Researcher: The target is a DUF465 domain-containing protein from Oecophyllibacter saccharovorans: MTDEKALRHLASELSTLSKDFNHLRNKALEEHHAERTPQAGAFEVESETLDEAINQLEQIENERKAGPLSAESEKKVTLLHKLVTDMKGKLPVDRK

The starting nanobody, numbered sequentially along its chain, is: QVQLVESGGGLVQAGGSLRLSCAASGLTISNFAMGWFRQAPGKEREFVAAINYIDGTEYADSVKGRFTISRDNSKNTQYLQMNSLKPEDTAVYYCAASKRFRVSSIDKANYWGQGTQVTVSS

This is the structural model for those sequences.
């Protein structure tokens, strides 16, 4: 059963990823305006996905404060861990 | 190459049931939000049901309690179980996939199937 500490750790991972992808999105937009790259909208899907995931985790955290998570919510926690792994794999290694 | 192929449509009497399938190739459905849309003659394509990135489900008000979306990741297939069918459910039903967290509107879909006809007779 997922406890509050485990949920806070997951929230920290999502928040870190959200900051990383928001930074990448903003940097790409600055480079587009300076005509250094033609790719507008880079990382927007990733940023939006992480915002949705953070919102969903807030609801799960609220449920946990009121009692044990439902089976459905435990499955959602498992899927949010998968999302963290997938998003880490989408972080660019370098910019050559 | 991404393909979404719907099946399971047909003619059914009002009150009856159908189960639609959408088999995917060229993408892994567990990495996508999936959905069903429909289009009746002379009408715009409309949202029916979606299953989001973390298996949360969403339904149009007109189908809540009658339709159930699900997916089987091992078969790379999503399903729409349609119970208590009404003549107003008559439409072409389309499978949709999205790279976004959820696909509850047409503009969020990245991939579409060819559609399967569902006809509900009174």
């Amino acid at each position: 059963m997922t406890d509050e500490k485990a949920l806070r750790h997951l929230a920290s991972e999502l928040s870190t990823l959200s900051k990383d992808f928001n930074h990448l999105r903003n940097k790409a937009l600055e480079e587009h305006h300076a005509e250094r790259t033609p790719q507008a909208g880079a990382f927007e899907v990733e940023s939006e996905t992480l915002d949705e995931a953070i919102n969903q985790l807030e609801q799960i955290e609220n449920e946990r404060k009121a009692g044990p998570l439902s089976a459905e919510s435990e499955k959602k926690v498992t899927l949010l861990h998968k999302l963290v792994t997938d998003m880490k794999g989408k972080l660019p290694v370098d910019r050559k | 190459q991404v393909q979404l192929v719907e099946s399971g449509g047909g003619l059914v009497q009002a009150g009856g049931s159908l189960r639609l399938s959408c088999a995917a190739s060229g993408l892994t459905i567990s990495n996508f939000a999936m959905g069903w849309f429909r289009q009746a003659p002379g009408k715009e394509r409309e949202f029916v049901a979606a299953i989001n990135y973390i298996d949360g489900t969403e339904y149009a008000d007109s189908v809540k309690g009658r339709f159930t979306i699900s997916r089987d990741n091992s078969k790379n297939t999503q399903y729409l179980q349609m119970n208590s069918l009404k003549p107003e459910d008559t439409a072409v039903y389309y499978c949709a996939a999205s790279k976004r967290f959820r696909v509850s509107s047409i503009d969020k879909a990245n991939y579409w199937g060819q559609g399967t006809q569902v006809t509900v007779s009174s």

Modeller: All structures and effects on binding here are a model's predictions, plausible guesses rather than measurements.

Researcher: What happens with serine 104 to threonine, in the binder's CDR3?

Modeller: The mutant ranks better and becomes the baseline. Threonine adds a methyl group, but neither residue makes lasting contact with the target, so the contacts don't explain the gain.

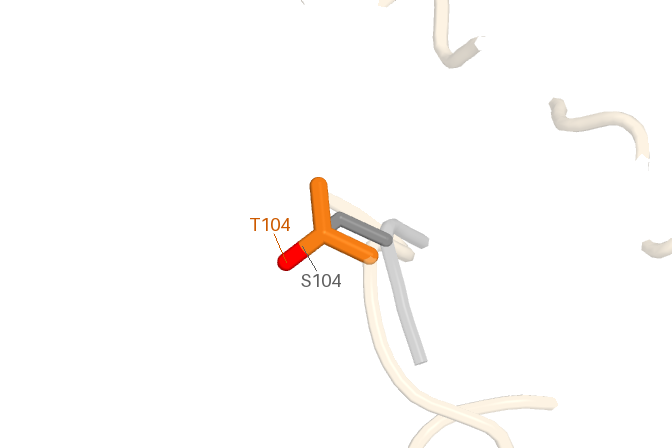
Serine 104 to threonine, with no target residue near enough to draw; in the close-ups, old side chains are gray, new ones orange and target residues blue. In every panel, a dashed line is a polar contact in that particular model; a bond that most other predictions lack is treated as absent in the text.

Researcher: And arginine 100 to aspartate, in the same loop?

Modeller: That is predicted to be damaging, so Arg100 stays. It forms a salt bridge with the target's Glu48, whereas Asp100 pairs with the target's Lys90 in a different pose. Reversing the charge probably makes the original placement beside Glu48 unfavorable.

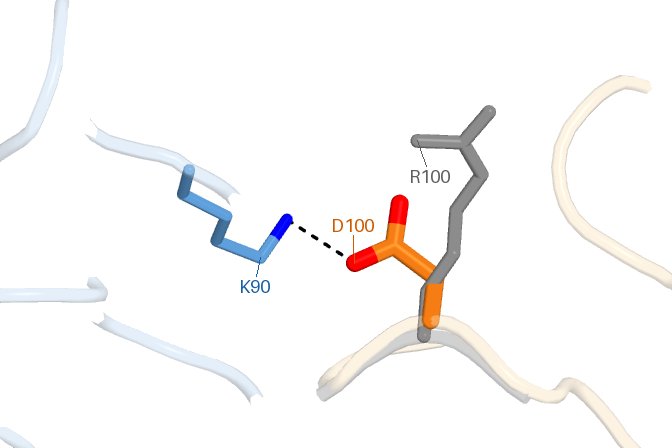
Arginine 100 to aspartate with target Lys90, the old binder laid onto the new pose.

Researcher: What about asparagine 31 to threonine in CDR1, with aspartate 55 to glycine and glycine 56 to serine in CDR2?

Modeller: Computed binding goes down, and the baseline stands. In it, Asn31 hydrogen-bonds to the target's Lys82, Asp55 pairs with target Lys75 and rests against Leu79, and Gly56 grazes target Lys76. The mutant has no reliable pose. Removing the acidic side chain could matter, but the three effects can't be separated.

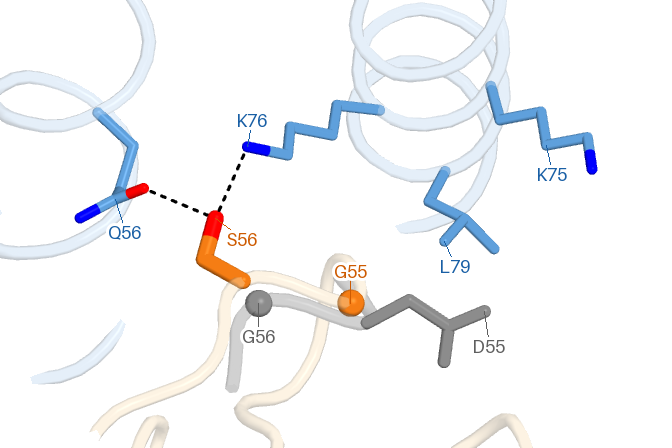
Glycine 56 to serine and aspartate 55 to glycine, with target Gln56, Lys75, Lys76 and Leu79.

Researcher: Suppose asparagine 31 to threonine comes with isoleucine 54 to phenylalanine and phenylalanine 101 to alanine.

Modeller: That is a large predicted loss, and none is kept. Ile54 in CDR2 nestles against the target's Gln56, Lys76, Leu79 and Leu80, while Phe101 in CDR3 covers its Thr49, Glu52, Ala53 and Gln56. Enlarging one side chain and truncating the other may spoil both fits, though no dependable pose emerges to show it.

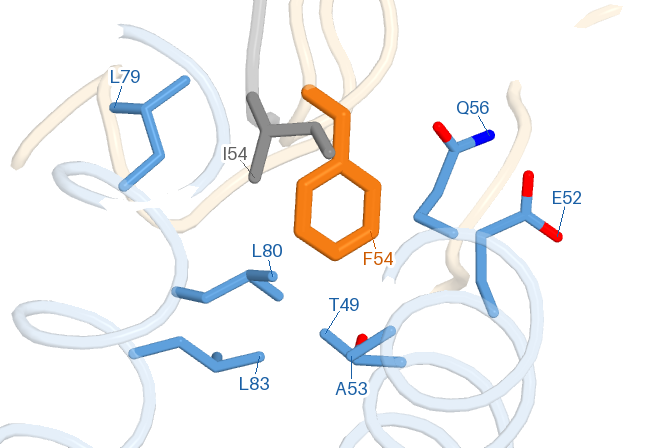
Isoleucine 54 to phenylalanine, with target residues including Gln56, Leu79 and Leu80.

Researcher: How does serine 30 to threonine fare with phenylalanine 101 to lysine?

Modeller: The pair ranks far lower and is dropped, with its placement uncertain. Ser30 in CDR1 only brushes the target's Lys82, so I suspect the loss of Phe101 more. Lysine might seem to suit the target's nearby Glu52, but a flexible, charged chain is a poor substitute for a flat ring lying against a helix.

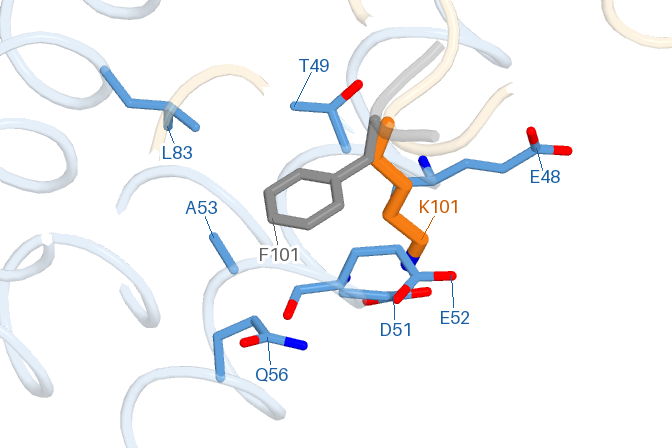
Phenylalanine 101 to lysine, laid onto the earlier pose, with target residues including Thr49, Glu52, Ala53 and Gln56.

Researcher: What does arginine 100 to lysine do?

Modeller: It ranks worse, so arginine remains. Both residues form a salt bridge with the target's Glu48, so charge alone doesn't account for the difference. Arginine's broader tip offers more ways to hydrogen-bond, which may suit this site.

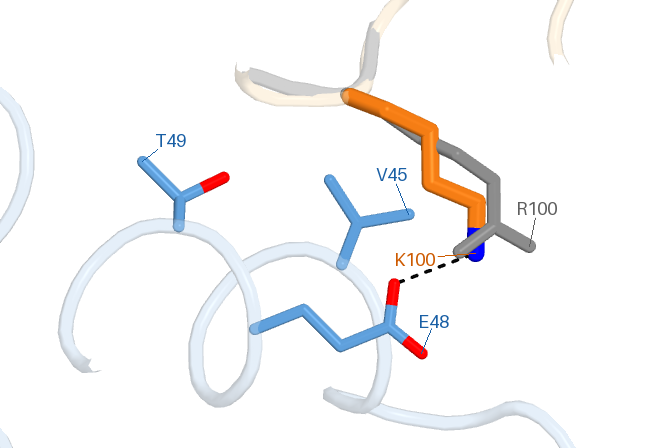
Arginine 100 to lysine, with target Val45, Glu48 and Thr49.

Researcher: Take asparagine 31 to lysine, isoleucine 54 to phenylalanine and lysine 99 to valine together.

Modeller: Computed binding falls sharply, and the baseline is unchanged. Lys99 in CDR3 only skims the target's Val45 and Thr49. Lys31 would bring a positive charge toward target Lys82, and Phe54 might crowd the space isoleucine fills. Without a trustworthy pose or separate mutants, both remain guesses.

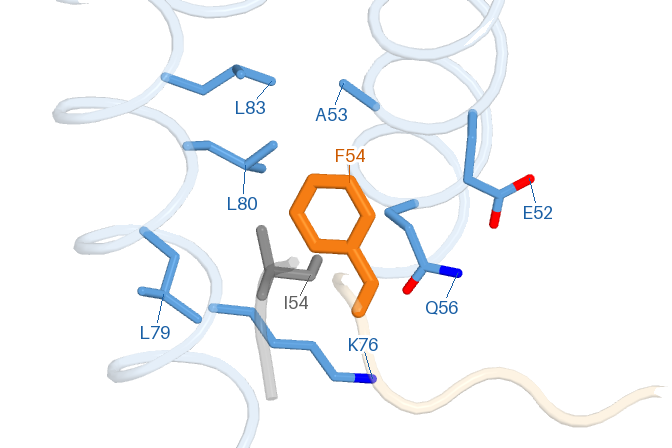
Isoleucine 54 to phenylalanine, with target residues including Lys76, Leu79, Leu80 and Leu83.

Researcher: And asparagine 31 to serine with aspartate 55 to glutamate?

Modeller: This pair is predicted to be advantageous, and both enter the baseline. Ser31 keeps the hydrogen bond to the target's Lys82, while Glu55 keeps the salt bridge to its Lys75 and the packing against its Leu79. Glutamate's extra reach may ease that pairing, but the partners are unchanged and neither replacement can take sole credit.

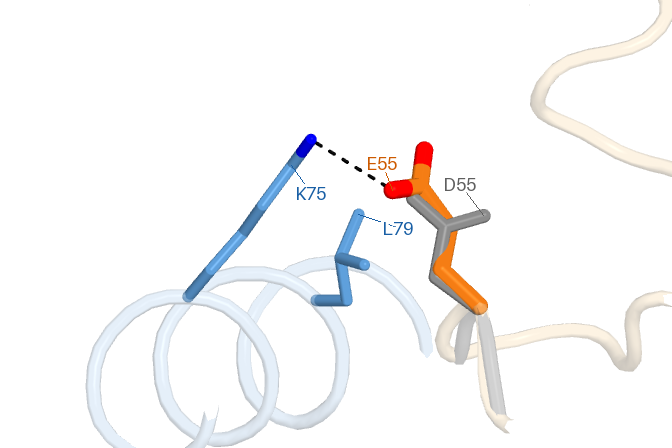
Aspartate 55 to glutamate, with target Lys75 and Leu79.

Researcher: What comes of isoleucine 54 to leucine plus glutamate 55 to leucine?

Modeller: The mutant ranks lower and is set aside. Leu54 touches the same target residues as isoleucine. Leu55 still lies against target Leu79 but cannot pair with Lys75. Elsewhere, the binder's Tyr53 loses its hydrogen bond to target Asp86, and Phe101 loses contact with target Ala53 and Gln56, suggesting that the disturbance spreads across the interface.

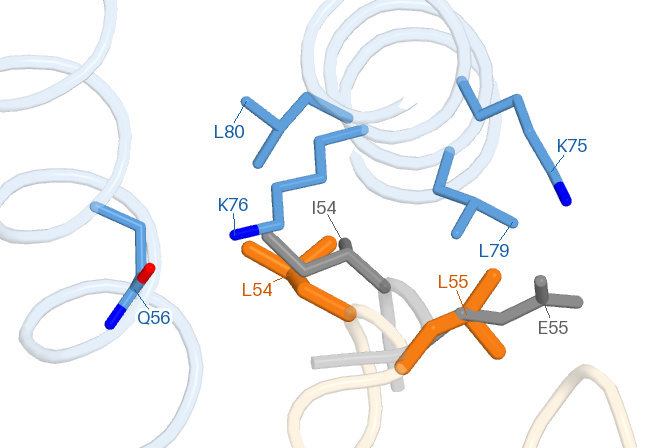
Isoleucine 54 to leucine and glutamate 55 to leucine, with target Gln56, Lys75, Lys76, Leu79 and Leu80.

Researcher: How about phenylalanine 101 to tyrosine alone?

Modeller: It is predicted to be severely damaging, so Phe101 stays. In the baseline, the ring touches the target's Thr49, Glu52, Ala53, Gln56 and Leu83. One added hydroxyl leaves the model unable to place the binder with confidence. Presumably the site has no room for that group, or buries it without a hydrogen-bond partner.

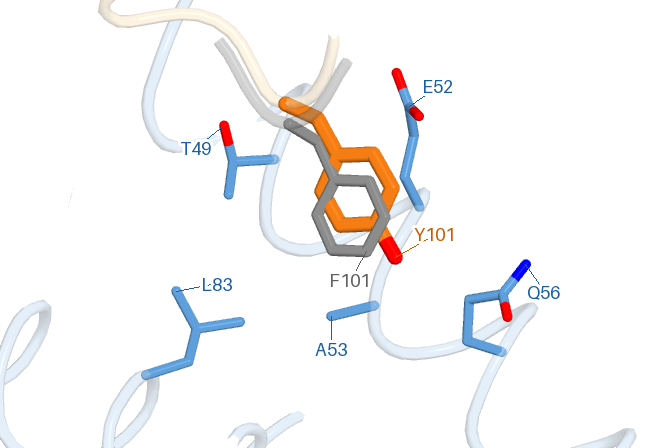
Phenylalanine 101 to tyrosine, with target Thr49, Glu52, Ala53, Gln56 and Leu83.

Researcher: Consider tyrosine 53 to threonine, isoleucine 54 to leucine and glutamate 55 to tyrosine, all in CDR2.

Modeller: Together they rank far worse and are discarded. Tyr53 normally leans on the target's Leu83 and hydrogen-bonds to its Asp86. This mutant removes that ring, reshapes the binder's position 54 and gives up the charge facing target Lys75. No convincing pose remains, and the cost can't be assigned to one replacement.

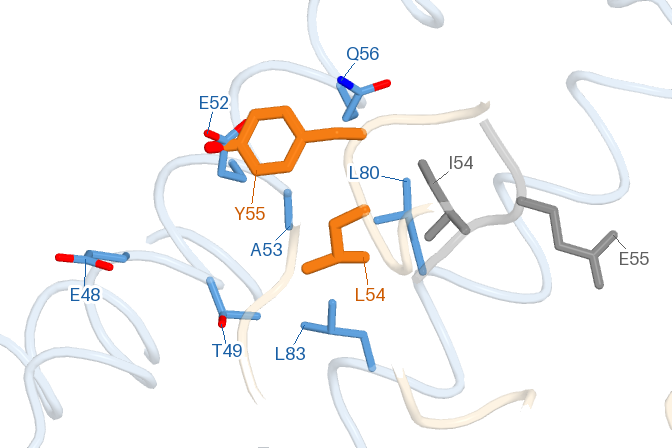
Isoleucine 54 to leucine and glutamate 55 to tyrosine, laid onto the earlier pose, with target residues including Gln56, Leu80 and Leu83.

Researcher: What about tyrosine 53 to arginine with arginine 102 to proline?

Modeller: The predicted loss is large, and neither is adopted. Arg102 in CDR3 forms a salt bridge with the target's Glu52. Proline cannot, and it constrains the backbone right beside Phe101. Arg53 would put a charge near the target's hydrophobic Leu83. Either could contribute, but the mutant's pose is too uncertain to tell.

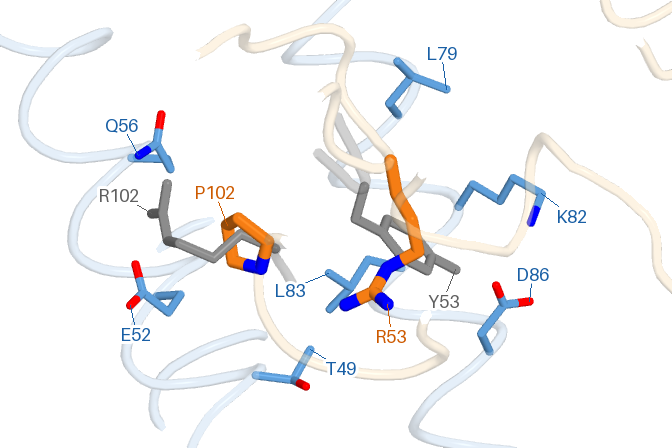
Tyrosine 53 to arginine and arginine 102 to proline, laid onto the earlier pose, with target residues including Glu52, Leu83 and Asp86.

Researcher: And tyrosine 53 to phenylalanine with arginine 100 to glycine?

Modeller: Computed binding drops steeply, so the baseline holds. Phe53 lacks the hydroxyl that reaches target Asp86, while Gly100 has nothing to pair with target Glu48 or rest against Val45. There is no reliable pose. Since both single replacements of Arg100 rank worse, its removal is a plausible contributor.

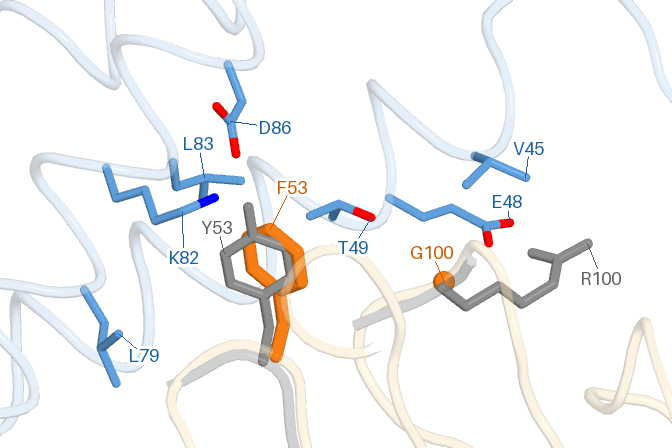
Tyrosine 53 to phenylalanine and arginine 100 to glycine, with target residues including Val45, Glu48, Leu83 and Asp86.

Researcher: What happens with lysine 99 to arginine and arginine 102 to serine?

Modeller: They are predicted to be tolerated, ranking about level with the baseline, which is retained. Arg99 grazes the target's Val45, as lysine does, and also its Thr49. Ser102 gives up the salt bridge to target Glu52. That bridge may be dispensable, unless Arg99 compensates for it.

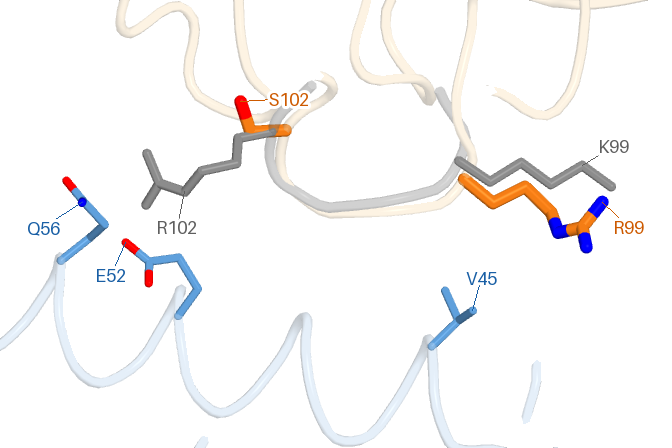
Lysine 99 to arginine and arginine 102 to serine, with target Val45, Glu52 and Gln56.

Researcher: Suppose lysine 99 to arginine comes with tyrosine 53 to leucine and glycine 56 to threonine.

Modeller: That is a large predicted gain, and all three join the baseline. Where glycine only grazed target Lys76, the binder's Thr56 hydrogen-bonds to the target's Gln56 and Lys76 and also packs against that glutamine. Leu53 loses the bond to target Asp86 and only lightly touches Thr49, Leu79 and Leu83. Arg99 still just brushes target Val45. The new threonine contacts are the likeliest explanation, though no mutant isolates them.

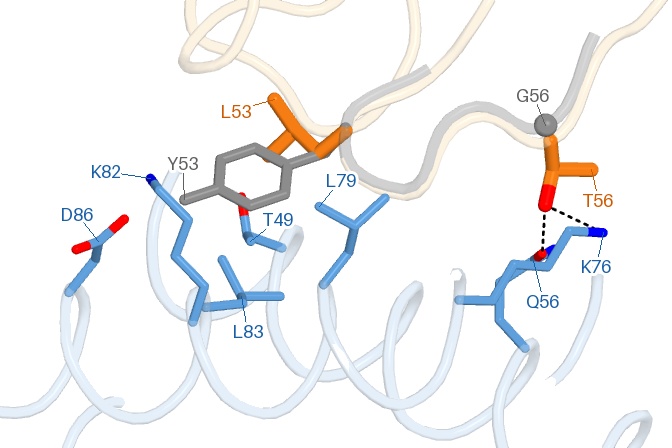
Tyrosine 53 to leucine and glycine 56 to threonine, with target residues including Gln56, Lys76, Leu83 and Asp86.

Researcher: What does arginine 102 to aspartate do?

Modeller: It ranks lower, and Arg102 is kept. The salt bridge with the target's Glu52 gives way to two negative charges close together. Given that serine was tolerated here alongside Arg99, repulsion may matter more than the missing bridge.

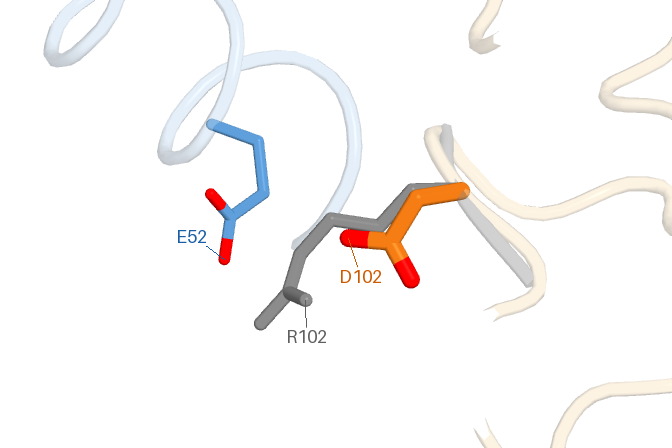
Arginine 102 to aspartate, with target Glu52.

Researcher: And glutamate 58 to serine, isoleucine 106 to proline and lysine 108 to arginine?

Modeller: Computed binding goes down, so none is carried forward. Arg108 in CDR3 gains a salt bridge with the target's Glu48, which lysine only grazed. The binder's positions 58, in CDR2, and 106, in CDR3, make no lasting target contact before or after. The contacts don't explain the loss, though proline might distort the loop.

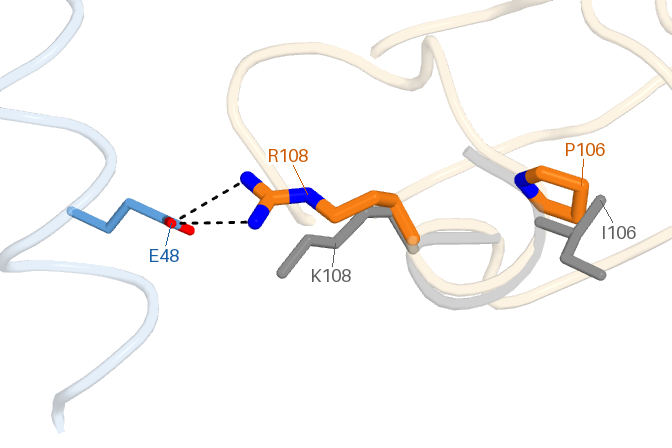
Lysine 108 to arginine and isoleucine 106 to proline, with target Glu48.

Researcher: Which design ranks highest overall?

Modeller: The one carrying Ser31, Leu53, Glu55, Thr56, Arg99 and Thr104. It ranks far better than the start, with a confidently predicted interface, and its sequence is: QVQLVESGGGLVQAGGSLRLSCAASGLTISSFAMGWFRQAPGKEREFVAAINLIETTEYADSVKGRFTISRDNSKNTQYLQMNSLKPEDTAVYYCAASRRFRVTSIDKANYWGQGTQVTVSS

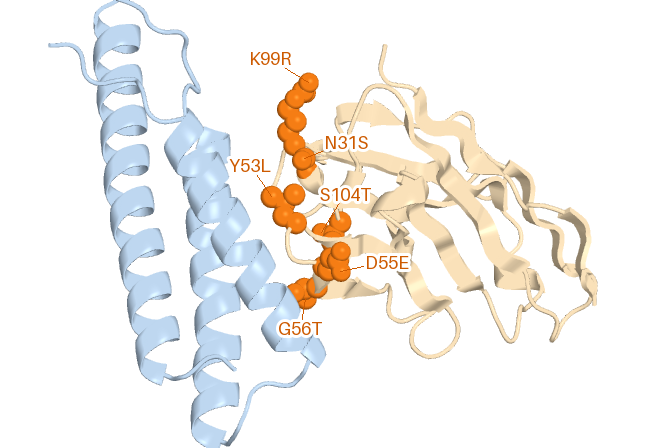
The final complex, with the target pale blue, the binder pale orange and side chains that differ from the start as orange spheres.

Researcher: So what does this target want from a binder?

Modeller: The predictions favor two hydrophobic contacts on its helices, flanked by matching polar groups. The binder's Phe101 covers target Thr49, Glu52, Ala53 and Gln56, while Ile54 fits against target Gln56, Lys76, Leu79 and Leu80. Every mutant altering either ranks lower, although Ile54 is never changed alone.

Around them, the favored binder residues are an acid at 55 facing target Lys75, threonine at 56 hydrogen-bonding to target Gln56 and Lys76, and arginine at 100 paired with target Glu48. Arg102 pairs with target Glu52 but appears more negotiable, and position 53 need not be aromatic.

The predictions argue against acids at binder positions 100 and 102, and against assuming that similar side chains are interchangeable: even lysine for Arg100 or tyrosine for Phe101 lowers computed binding.